# Substitutions in a minibinder against a Phytophthora DUF7587 protein

The target was a DUF7587 domain-containing protein from Phytophthora, possibly a single domain of it, and the binder was a helical miniprotein of 76 residues.

Target sequence: MPSTTAKIVAQYECDQIPSKLYRVRYSGNQSLKSRCRPAFTVSNDFKTAVEQHLTWCSCEPTPFVSLFGDQNHAMNWAHHLLEHGYHDVVLLEIDSSRLGPLFRVRDLVTNHKVQTTLPEYMYQDEYLVLRKIPRRSIINKISVELEK

Starting binder: MLTPEQKELAELATEHLELGIEVDSESVAEYLFEVADAYGESPAKAKKPLSHLSPEQIAEKREMARKAIREAKASQ

Backbone model:
Amino acid sequence: MPSTTAKIVAQYECDQIPSKLYRVRYSGNQSLKSRCRPAFTVSNDFKTAVEQHLTWCSCEPTPFVSLFGDQNHAMNWAHHLLEHGYHDVVLLEIDSSRLGPLFRVRDLVTNHKVQTTLPEYMYQDEYLVLRKIPRRSIINKISVELEK
Amino acid sequence: MLTPEQKELAELATEHLELGIEVDSESVAEYLFEVADAYGESPAKAKKPLSHLSPEQIAEKREMARKAIREAKASQ
């Protein structure tokens, strides 16, 4: 029997998943795991957790890890980090078929009444994976450096 | 040209980043950087992260940033 959390998660999983997703690791954030475990009793708990994740300046842990759907967006973010003096910047290419439950933020906002004050261009290609990006899902690592 | 309220938001975003306050969402982290950078960019680039926000939303974001900064400093 699936758990209550698993039943709730299934309601929100996206149907159309890119085969590849992207994550940027850098000196300020090396984590591939969420800071807390998923624990949903009712569907509104899921919605609240997503809204918290997308909340300006919130430091509250959520059970999600963010991924980019667009490699160019991830690369631009990586370069922006370098310009701000971060180091150890690596673009990870992720096999989405090896991930746990995935959600597309834009679908959650448009179809599931999730609210955010982030501009759409920030989240239009954002995906959330529940709990973690497993190391076995990493199919490529690209070290990103400033151009000379 | 940024309003004084928009400039304060950019300054608060800068302070948030300098304090290293943890942010789970890459979209929120990226937006913090864009807002922080608005102070010092060309007018078109400076307005991109802020032009969608009402005066009420600017005020709300400033208060949320102030709260996060206060809490981070209190835990030091």
């Amino acid at each position: 029997m699936p758990s209550t959390t698993a039943k709730i998660v299934a309601q929100y999983e996206c149907d159309q998943i890119p085969s590849k997703l992207y994550r940027v690791r850098y000196s300020g954030n090396q984590s591939l795991k969420s800071r807390c475990r998923p624990a949903f009793t009712v569907s509104n708990d899921f919605k609240t957790a997503v809204e918290q994740h997308l909340t300006w300046c919130s430091c509250e842990p959520t059970p999600f890890v963010s991924l980019f759907g667009d490699q160019n967006h991830a690369m631009n973010w990586a370069h922006h980090l370098l310009e701000h003096g971060y180091h150890d910047v690596v673009l990870l290419e992720i096999d989405s078929s090896r991930l746990g439950p995935l959600f597309r933020v834009r679908d959650l906002v448009t179809n599931h009444k999730v609210q955010t004050t982030l501009p759409e261009y920030m989240y239009q290609d954002e995906y959330l994976v529940l709990r973690k990006i497993p190391r076995r899902s990493i199919i490529n690592k690209i070290s990103v450096e400033l151009e000379k | 040209m940024l309003t004084p309220e928009q400039k304060e938001l950019a300054e608060l975003a800068t302070e948030h980043l300098e304090l290293g306050i943890e942010v789970d969402s890459e979209s929120v982290a990226e937006y913090l950087f864009e807002v922080a950078d608005a102070y010092g960019e060309s007018p078109a680039k400076a307005k991109k992260p802020l032009s969608h926000l009402s005066p009420e939303q600017i005020a709300e974001k400033r208060e949320m940033a102030r709260k996060a900064i206060r809490e981070a400093k209190a835990s030091q």

The target's site included a loop bearing Trp56 and Cys57, a helical face with Trp77, His80 and His84, a stretch from Leu118 to Glu126, and the basic residues Arg23 and Arg35. The binder's second helix and the loop before it made most of the contacts.

All structures and effects described here were computed predictions, judged at the interface and never measured. Each variant was compared with the reference, meaning the best design up to that point.

## 1. Y31F, F33G, K48L and P49A

Together, these substitutions scored far below the starting design, and no reliable pose emerged. Binder Tyr31 had rested against target Trp56, Leu118, Pro119 and Met122, and binder Phe33 against Trp77 and its neighbors. Binder Lys48 and, marginally, Pro49 had touched target Tyr121. Losing the Phe33 ring could have been costly, but no substitution was isolated.

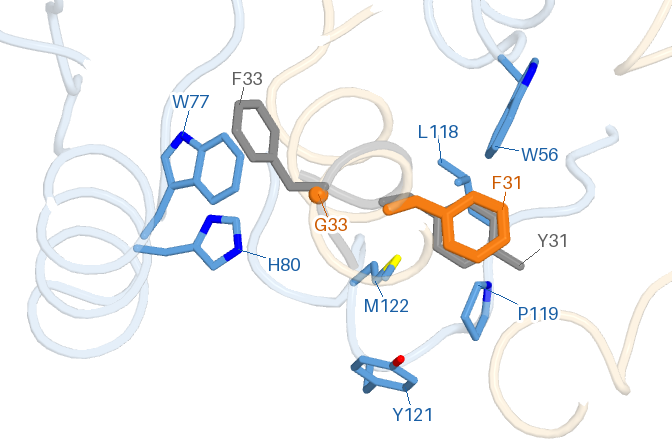
Y31F and F33G near target Trp56, Trp77 and Met122, with old side chains gray, new ones orange and target residues blue. Throughout, dashed lines are the polar contacts of just the one model drawn; the description keeps to bonds found in a majority of the models.

## 2. V35F

V35F made the modelled interaction much weaker, leaving no trustworthy placement. Valine in the binder's second helix had packed against target Trp56, where a phenyl ring may have been too bulky.

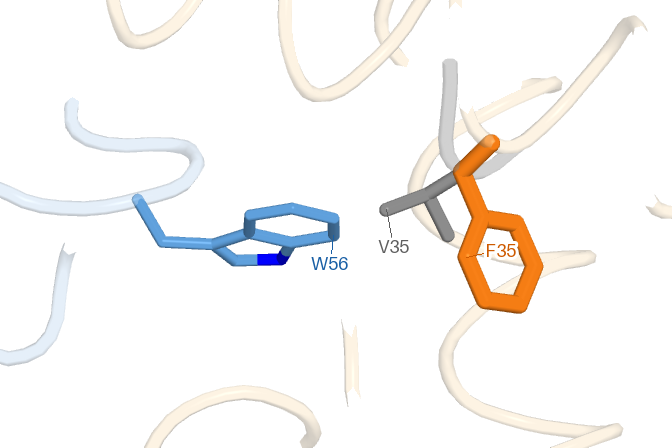
V35F beside target Trp56.

## 3. E22W

E22W was expected to hurt badly. The binder's loop glutamate had formed a salt bridge with target Arg35, whereas the tryptophan variant could not be positioned reliably. Lost charge, added bulk or both might have been responsible.

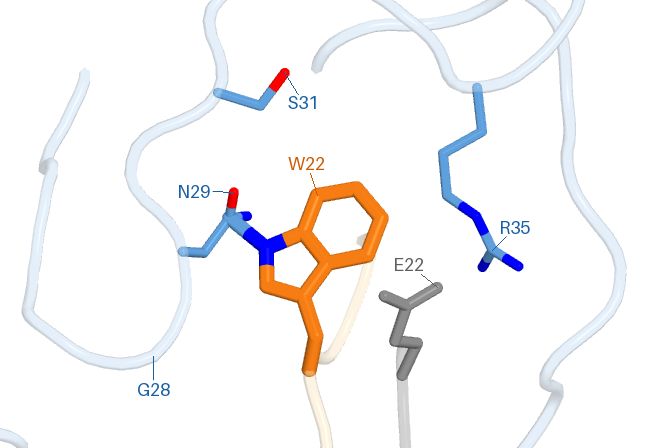
E22W near target Asn29 and Arg35.

## 4. V28Q, Y31F, F33Y and K48E

This combination scored far below the reference, again without a dependable pose. Binder Val28 had nestled against target Leu54, Thr55 and Leu118, a largely nonpolar spot that might disfavor glutamine. However, both aromatic substitutions and the charge reversal beside target Tyr121 could also have contributed.

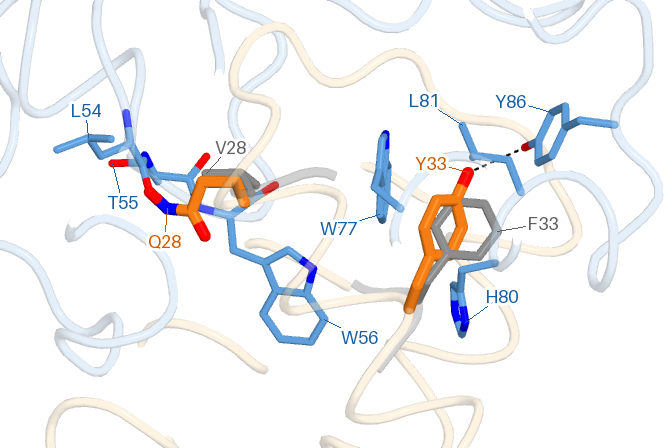
F33Y and V28Q with target Leu54, Trp56, Trp77 and Tyr86.

## 5. H16S, E22D, A65F and E71W

The modelled interaction became much weaker with this set, and its geometry was uncertain. Binder His16 had touched target Cys57, and binder Glu22 had paired with Arg35. In the binder's fourth helix, Ala65 had only grazed the target and Glu71 had made no lasting contact. The effects of shortening the first pair and enlarging the second could not be separated.

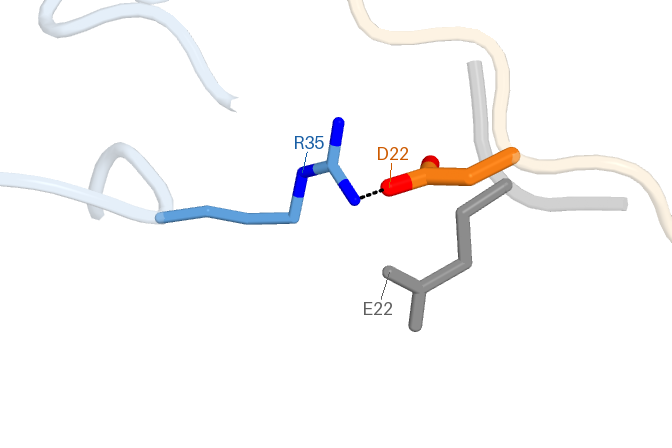
E22D beside target Arg35.

## 6. H16F

H16F scored above the starting design and became the reference. Like histidine, phenylalanine in the binder's first helix lay against target Cys57, and its less polar ring probably suited the sulfur-containing side chain better. Elsewhere, binder Ser25 gained a hydrogen bond to target Glu126, and binder Ser27 met Tyr123.

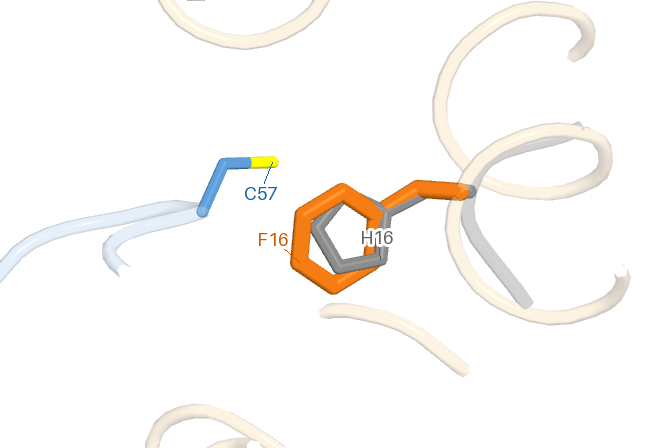
H16F beside target Cys57.

## 7. M64I

With M64I, the modelled interaction got weaker. Methionine in the binder's fourth helix had packed on target Trp56, while isoleucine touched Thr55 and Cys57 instead. A branched side chain may have fitted this loop less well than flexible methionine.

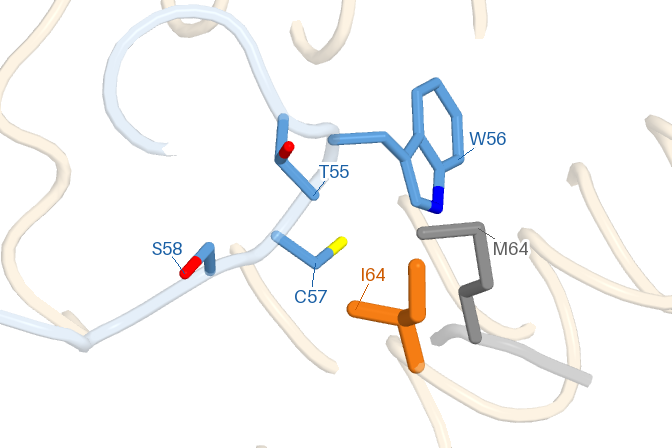
M64I with target Thr55, Trp56 and Cys57.

## 8. D37T

D37T was expected to hurt. Binder Asp37, in the second helix, had hydrogen-bonded to target His80 and His84, whereas threonine merely leaned on His84. Other contacts came and went, but the carboxylate was probably the better partner for these histidines.

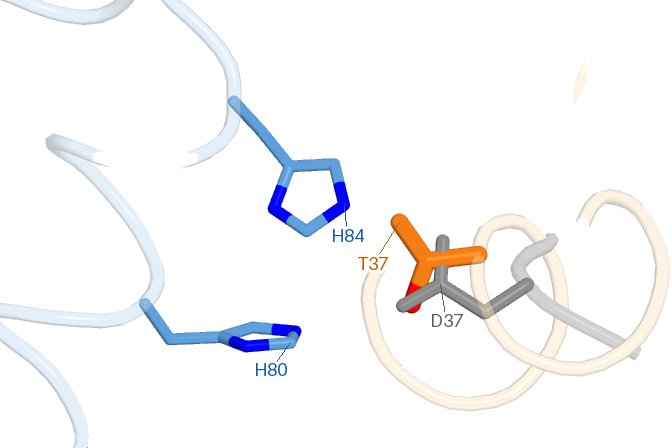
D37T near target His80 and His84.

## 9. M64L

M64L also scored below the reference. Leucine kept the packing on target Trp56, so the contacts did not explain the drop. Methionine's flexibility or sulfur might account for its advantage over both branched replacements.

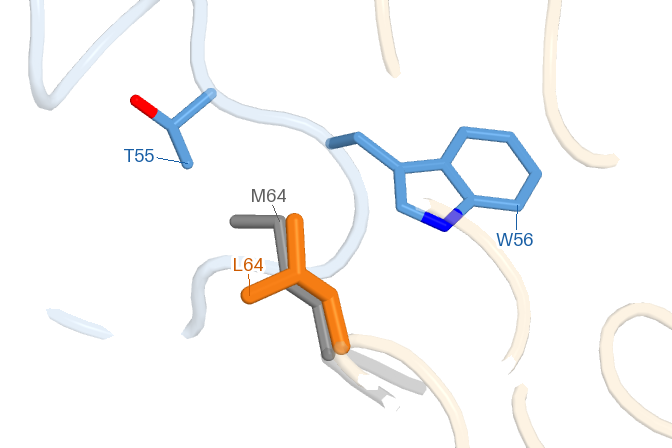
M64L beside target Thr55 and Trp56.

## 10. D24S, S25T, S27L and E34V

These substitutions greatly weakened the modelled interaction, and no convincing pose remained. They disturbed a polar network that had linked binder Asp24 to target Arg35 and Thr62, binder Ser25 and Ser27 to Glu126, and binder Glu34 to Tyr121. No single link could be blamed.

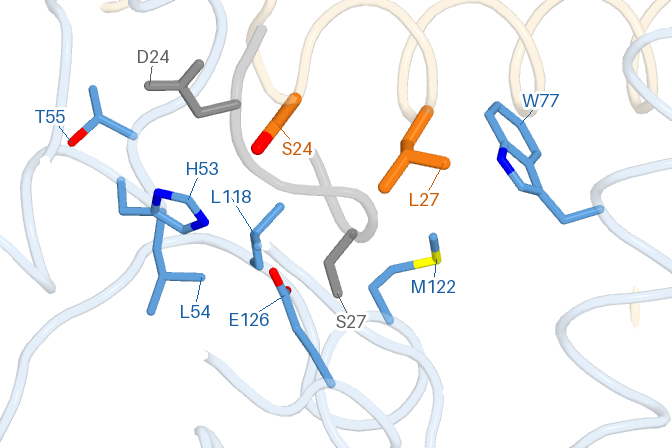
D24S and S27L laid onto the earlier design's pose, near target His53, Met122 and Glu126.

## 11. E34W

E34W scored far below the reference. Binder Glu34 had hydrogen-bonded to target Tyr121, but the pose shifted and tryptophan settled against His80, Leu81, His84 and Tyr86. That was largely the patch binder Phe33 had occupied, suggesting that the new ring displaced a better arrangement.

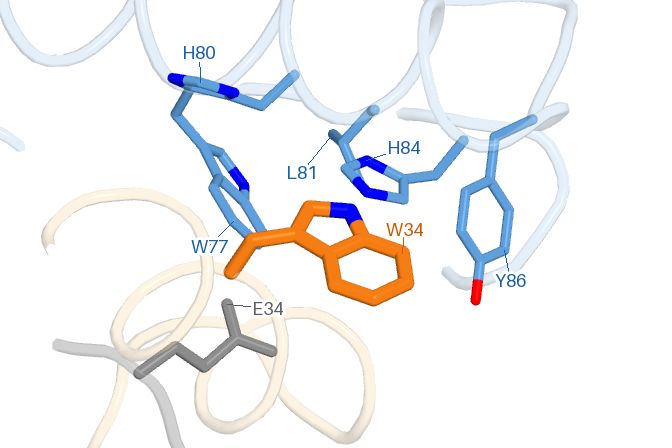
E34W with the old binder laid onto the new pose, near target His80, Leu81, His84 and Tyr86.

## 12. Y31I

Y31I was expected to hurt severely. Isoleucine still met target Trp56, Leu118 and Met122 but no longer reached Pro119, and binder Glu34 lost its hydrogen bond to Tyr121. Tyrosine's long, flat side chain apparently filled this space better.

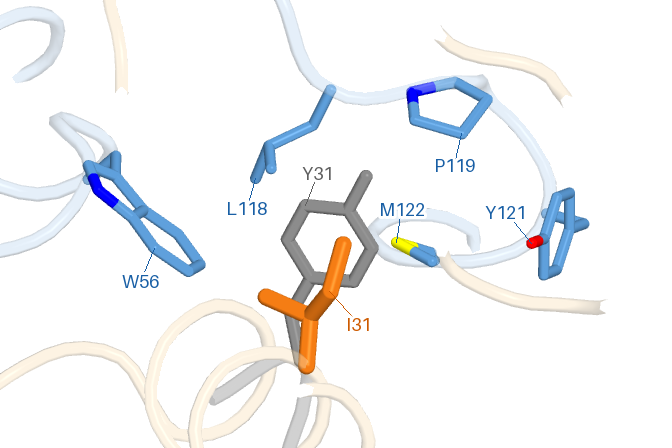
Y31I among target Trp56, Leu118, Pro119 and Met122.

## 13. E30I

E30I left the modelled interaction essentially unchanged and was not kept. Isoleucine in the binder's second helix gave up glutamate's hydrogen bond to target His73, retained Trp77 and Met122, and added Phe68. Nonpolar packing may have offset the lost bond.

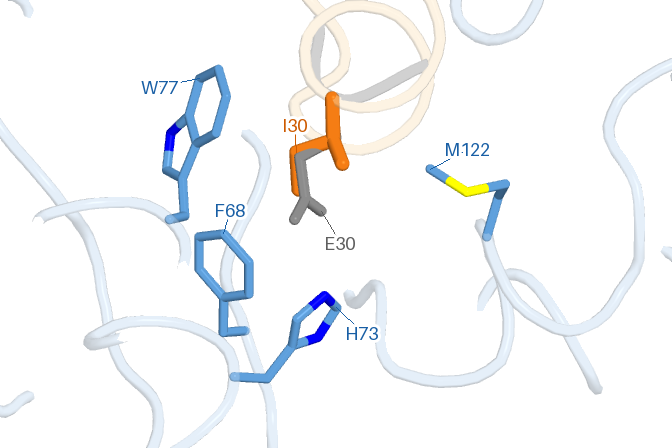
E30I with target Phe68, His73, Trp77 and Met122.

## 14. E26Y

E26Y scored about level with the reference, which stayed in place. The binder's tyrosine replaced a salt bridge to target Arg23 with a hydrogen bond and lay along Ser66, Leu67 and Phe68. Meanwhile, binder Asp24 lost its bonding to target Thr62, so gains and losses seemed to cancel.

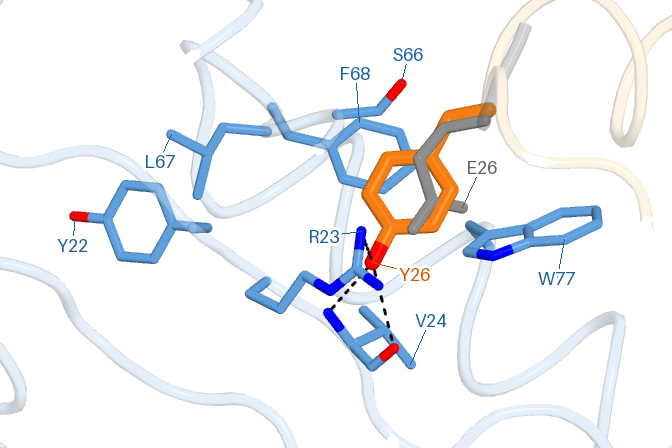
E26Y near target Arg23, Ser66, Leu67 and Phe68.

## 15. E26D, S27A, A29M and E34Q

The modelled interaction got stronger with this group, and all four substitutions were carried forward. In the binder's second helix, Asp26 kept the salt bridge to target Arg23 but lost the hydrogen bond to Trp77. Binder Ala27 stayed against target Tyr123 while giving up serine's bonds to Met122 and Glu126, and binder Gln34 preserved the bond to Tyr121. Binder Met29 offered target Trp77 more surface than alanine had, a plausible benefit that was never tested alone.

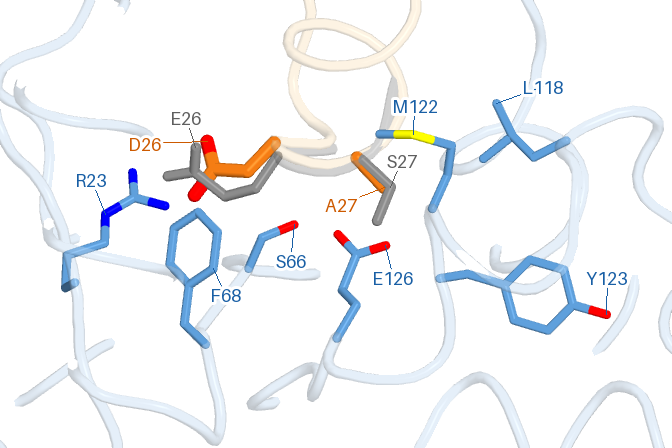
E26D and S27A with target Arg23, Phe68, Tyr123 and Glu126.

## 16. E22P

E22P was expected to make little difference and was not adopted. Proline in the binder's loop packed against target Arg35 and Cys59 without a salt bridge. Since the charge proved dispensable here, tryptophan's earlier failure more likely reflected its size or shape.

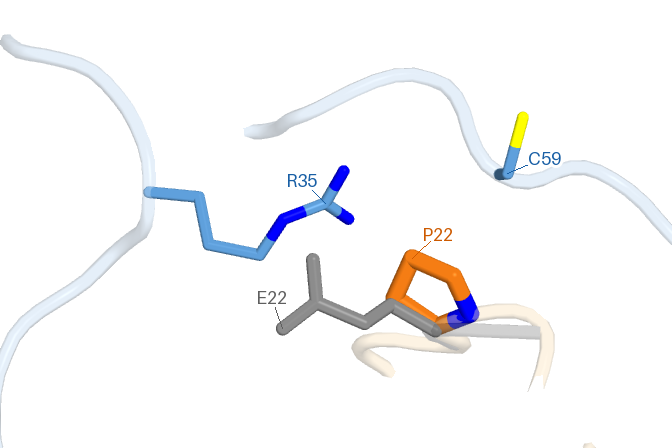
E22P beside target Arg35 and Cys59.

## 17. D26N, M29R, Y31F and V35A

This variant scored far below the reference. Binder Asn26 lost the salt bridge to target Arg23, while binder Arg29 brought a like charge close to it. Binder Phe31 missed target Pro119, and binder Ala35 hardly reached Trp56. Binder Asp24 also switched from target Arg35 to Arg23. Repulsion and thinner packing may both have contributed.

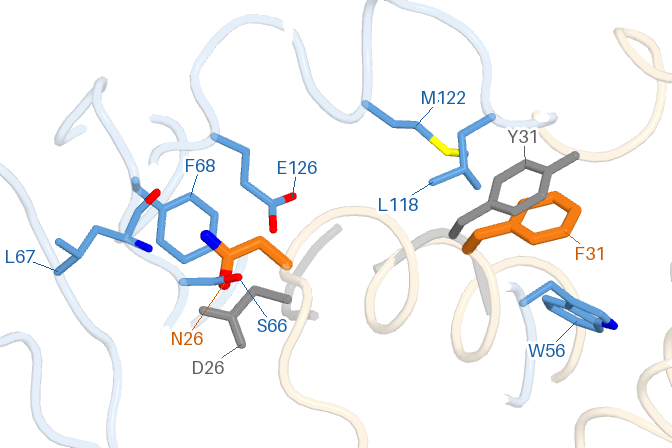
D26N and Y31F with target Trp56, Phe68, Met122 and Glu126.

## 18. F33Y

F33Y made the modelled interaction weaker. The binder's tyrosine gained a hydrogen bond to target Tyr86 but lost contact with His80 and Leu81, and binder Ser25 lost its bond to Glu126. Accommodating the hydroxyl may have drawn the ring out of a snugger position.

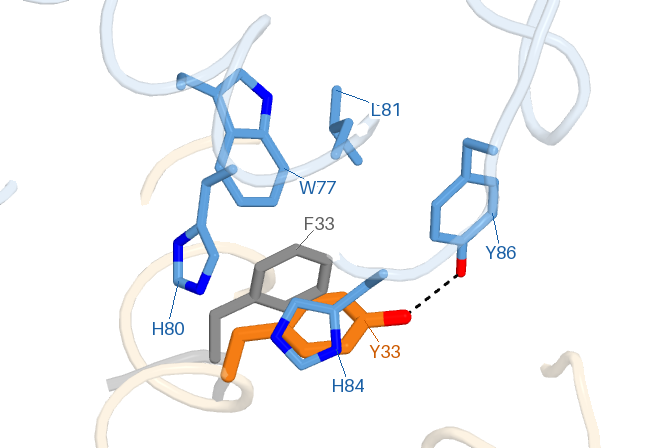
F33Y among target Trp77, His80, Leu81, His84 and Tyr86.

## 19. S25F

S25F was expected to hurt greatly, and it yielded no credible pose. The binder's loop serine had sat against target His53 and hydrogen-bonded to Glu126. Phenylalanine could not make that bond and probably crowded the space.

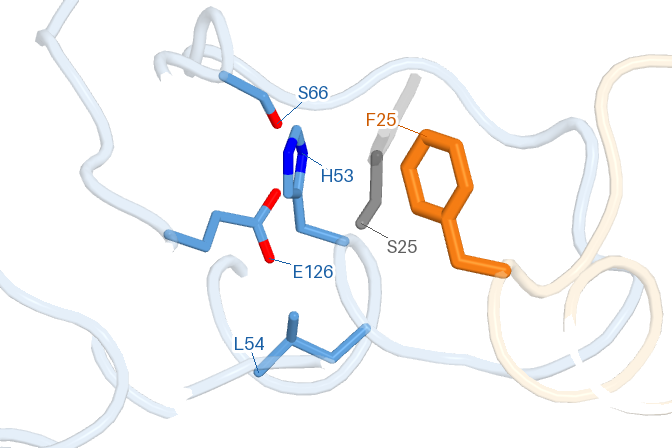
S25F laid onto the earlier design's pose, near target His53 and Glu126.

## What the predictions favored

The best design was variant 15, carrying H16F, E26D, S27A, A29M and E34Q. It scored far above the start, with a confidently predicted interface.

Final binder: MLTPEQKELAELATEFLELGIEVDSDAVMEYLFQVADAYGESPAKAKKPLSHLSPEQIAEKREMARKAIREAKASQ

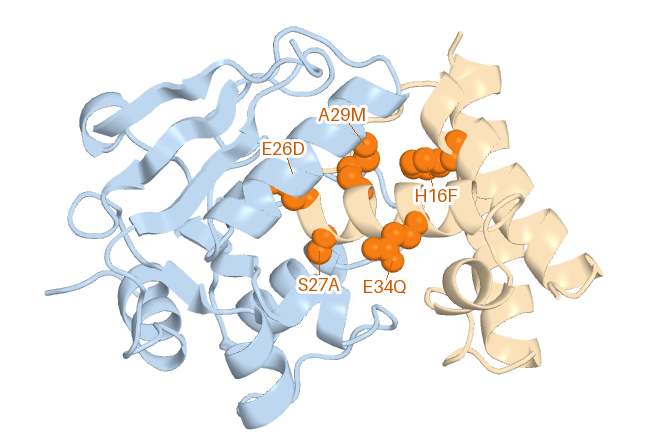
The final complex, with the target pale blue, the binder pale orange and side chains that differ from the start as orange spheres.

The predictions favored closely fitted packing. Around target Trp56, that meant binder Tyr31, a compact Val35 and an unbranched Met64, with Phe16 against neighboring Cys57. On the target's Trp77 face, they preferred phenylalanine at binder position 33 and accommodated methionine at 29.

Among the binder's polar positions, they favored a small hydrogen-bonding residue at 25 for target Glu126, glutamate or glutamine at 34 for Tyr121, and aspartate at 37 for His84. The best design also kept binder Asp24 and Asp26 opposite target Arg35 and Arg23, although binder positions 22, 26 and 30 each tolerated a suitable uncharged replacement.

The substitutions to avoid, by these predictions, were large aromatics at binder positions 22, 25, 34 and 35, isoleucine at 31, tyrosine at 33, threonine at 37 and branched side chains at 64. Positive charge near target Arg23 was also suspect, though it was seen only in combination.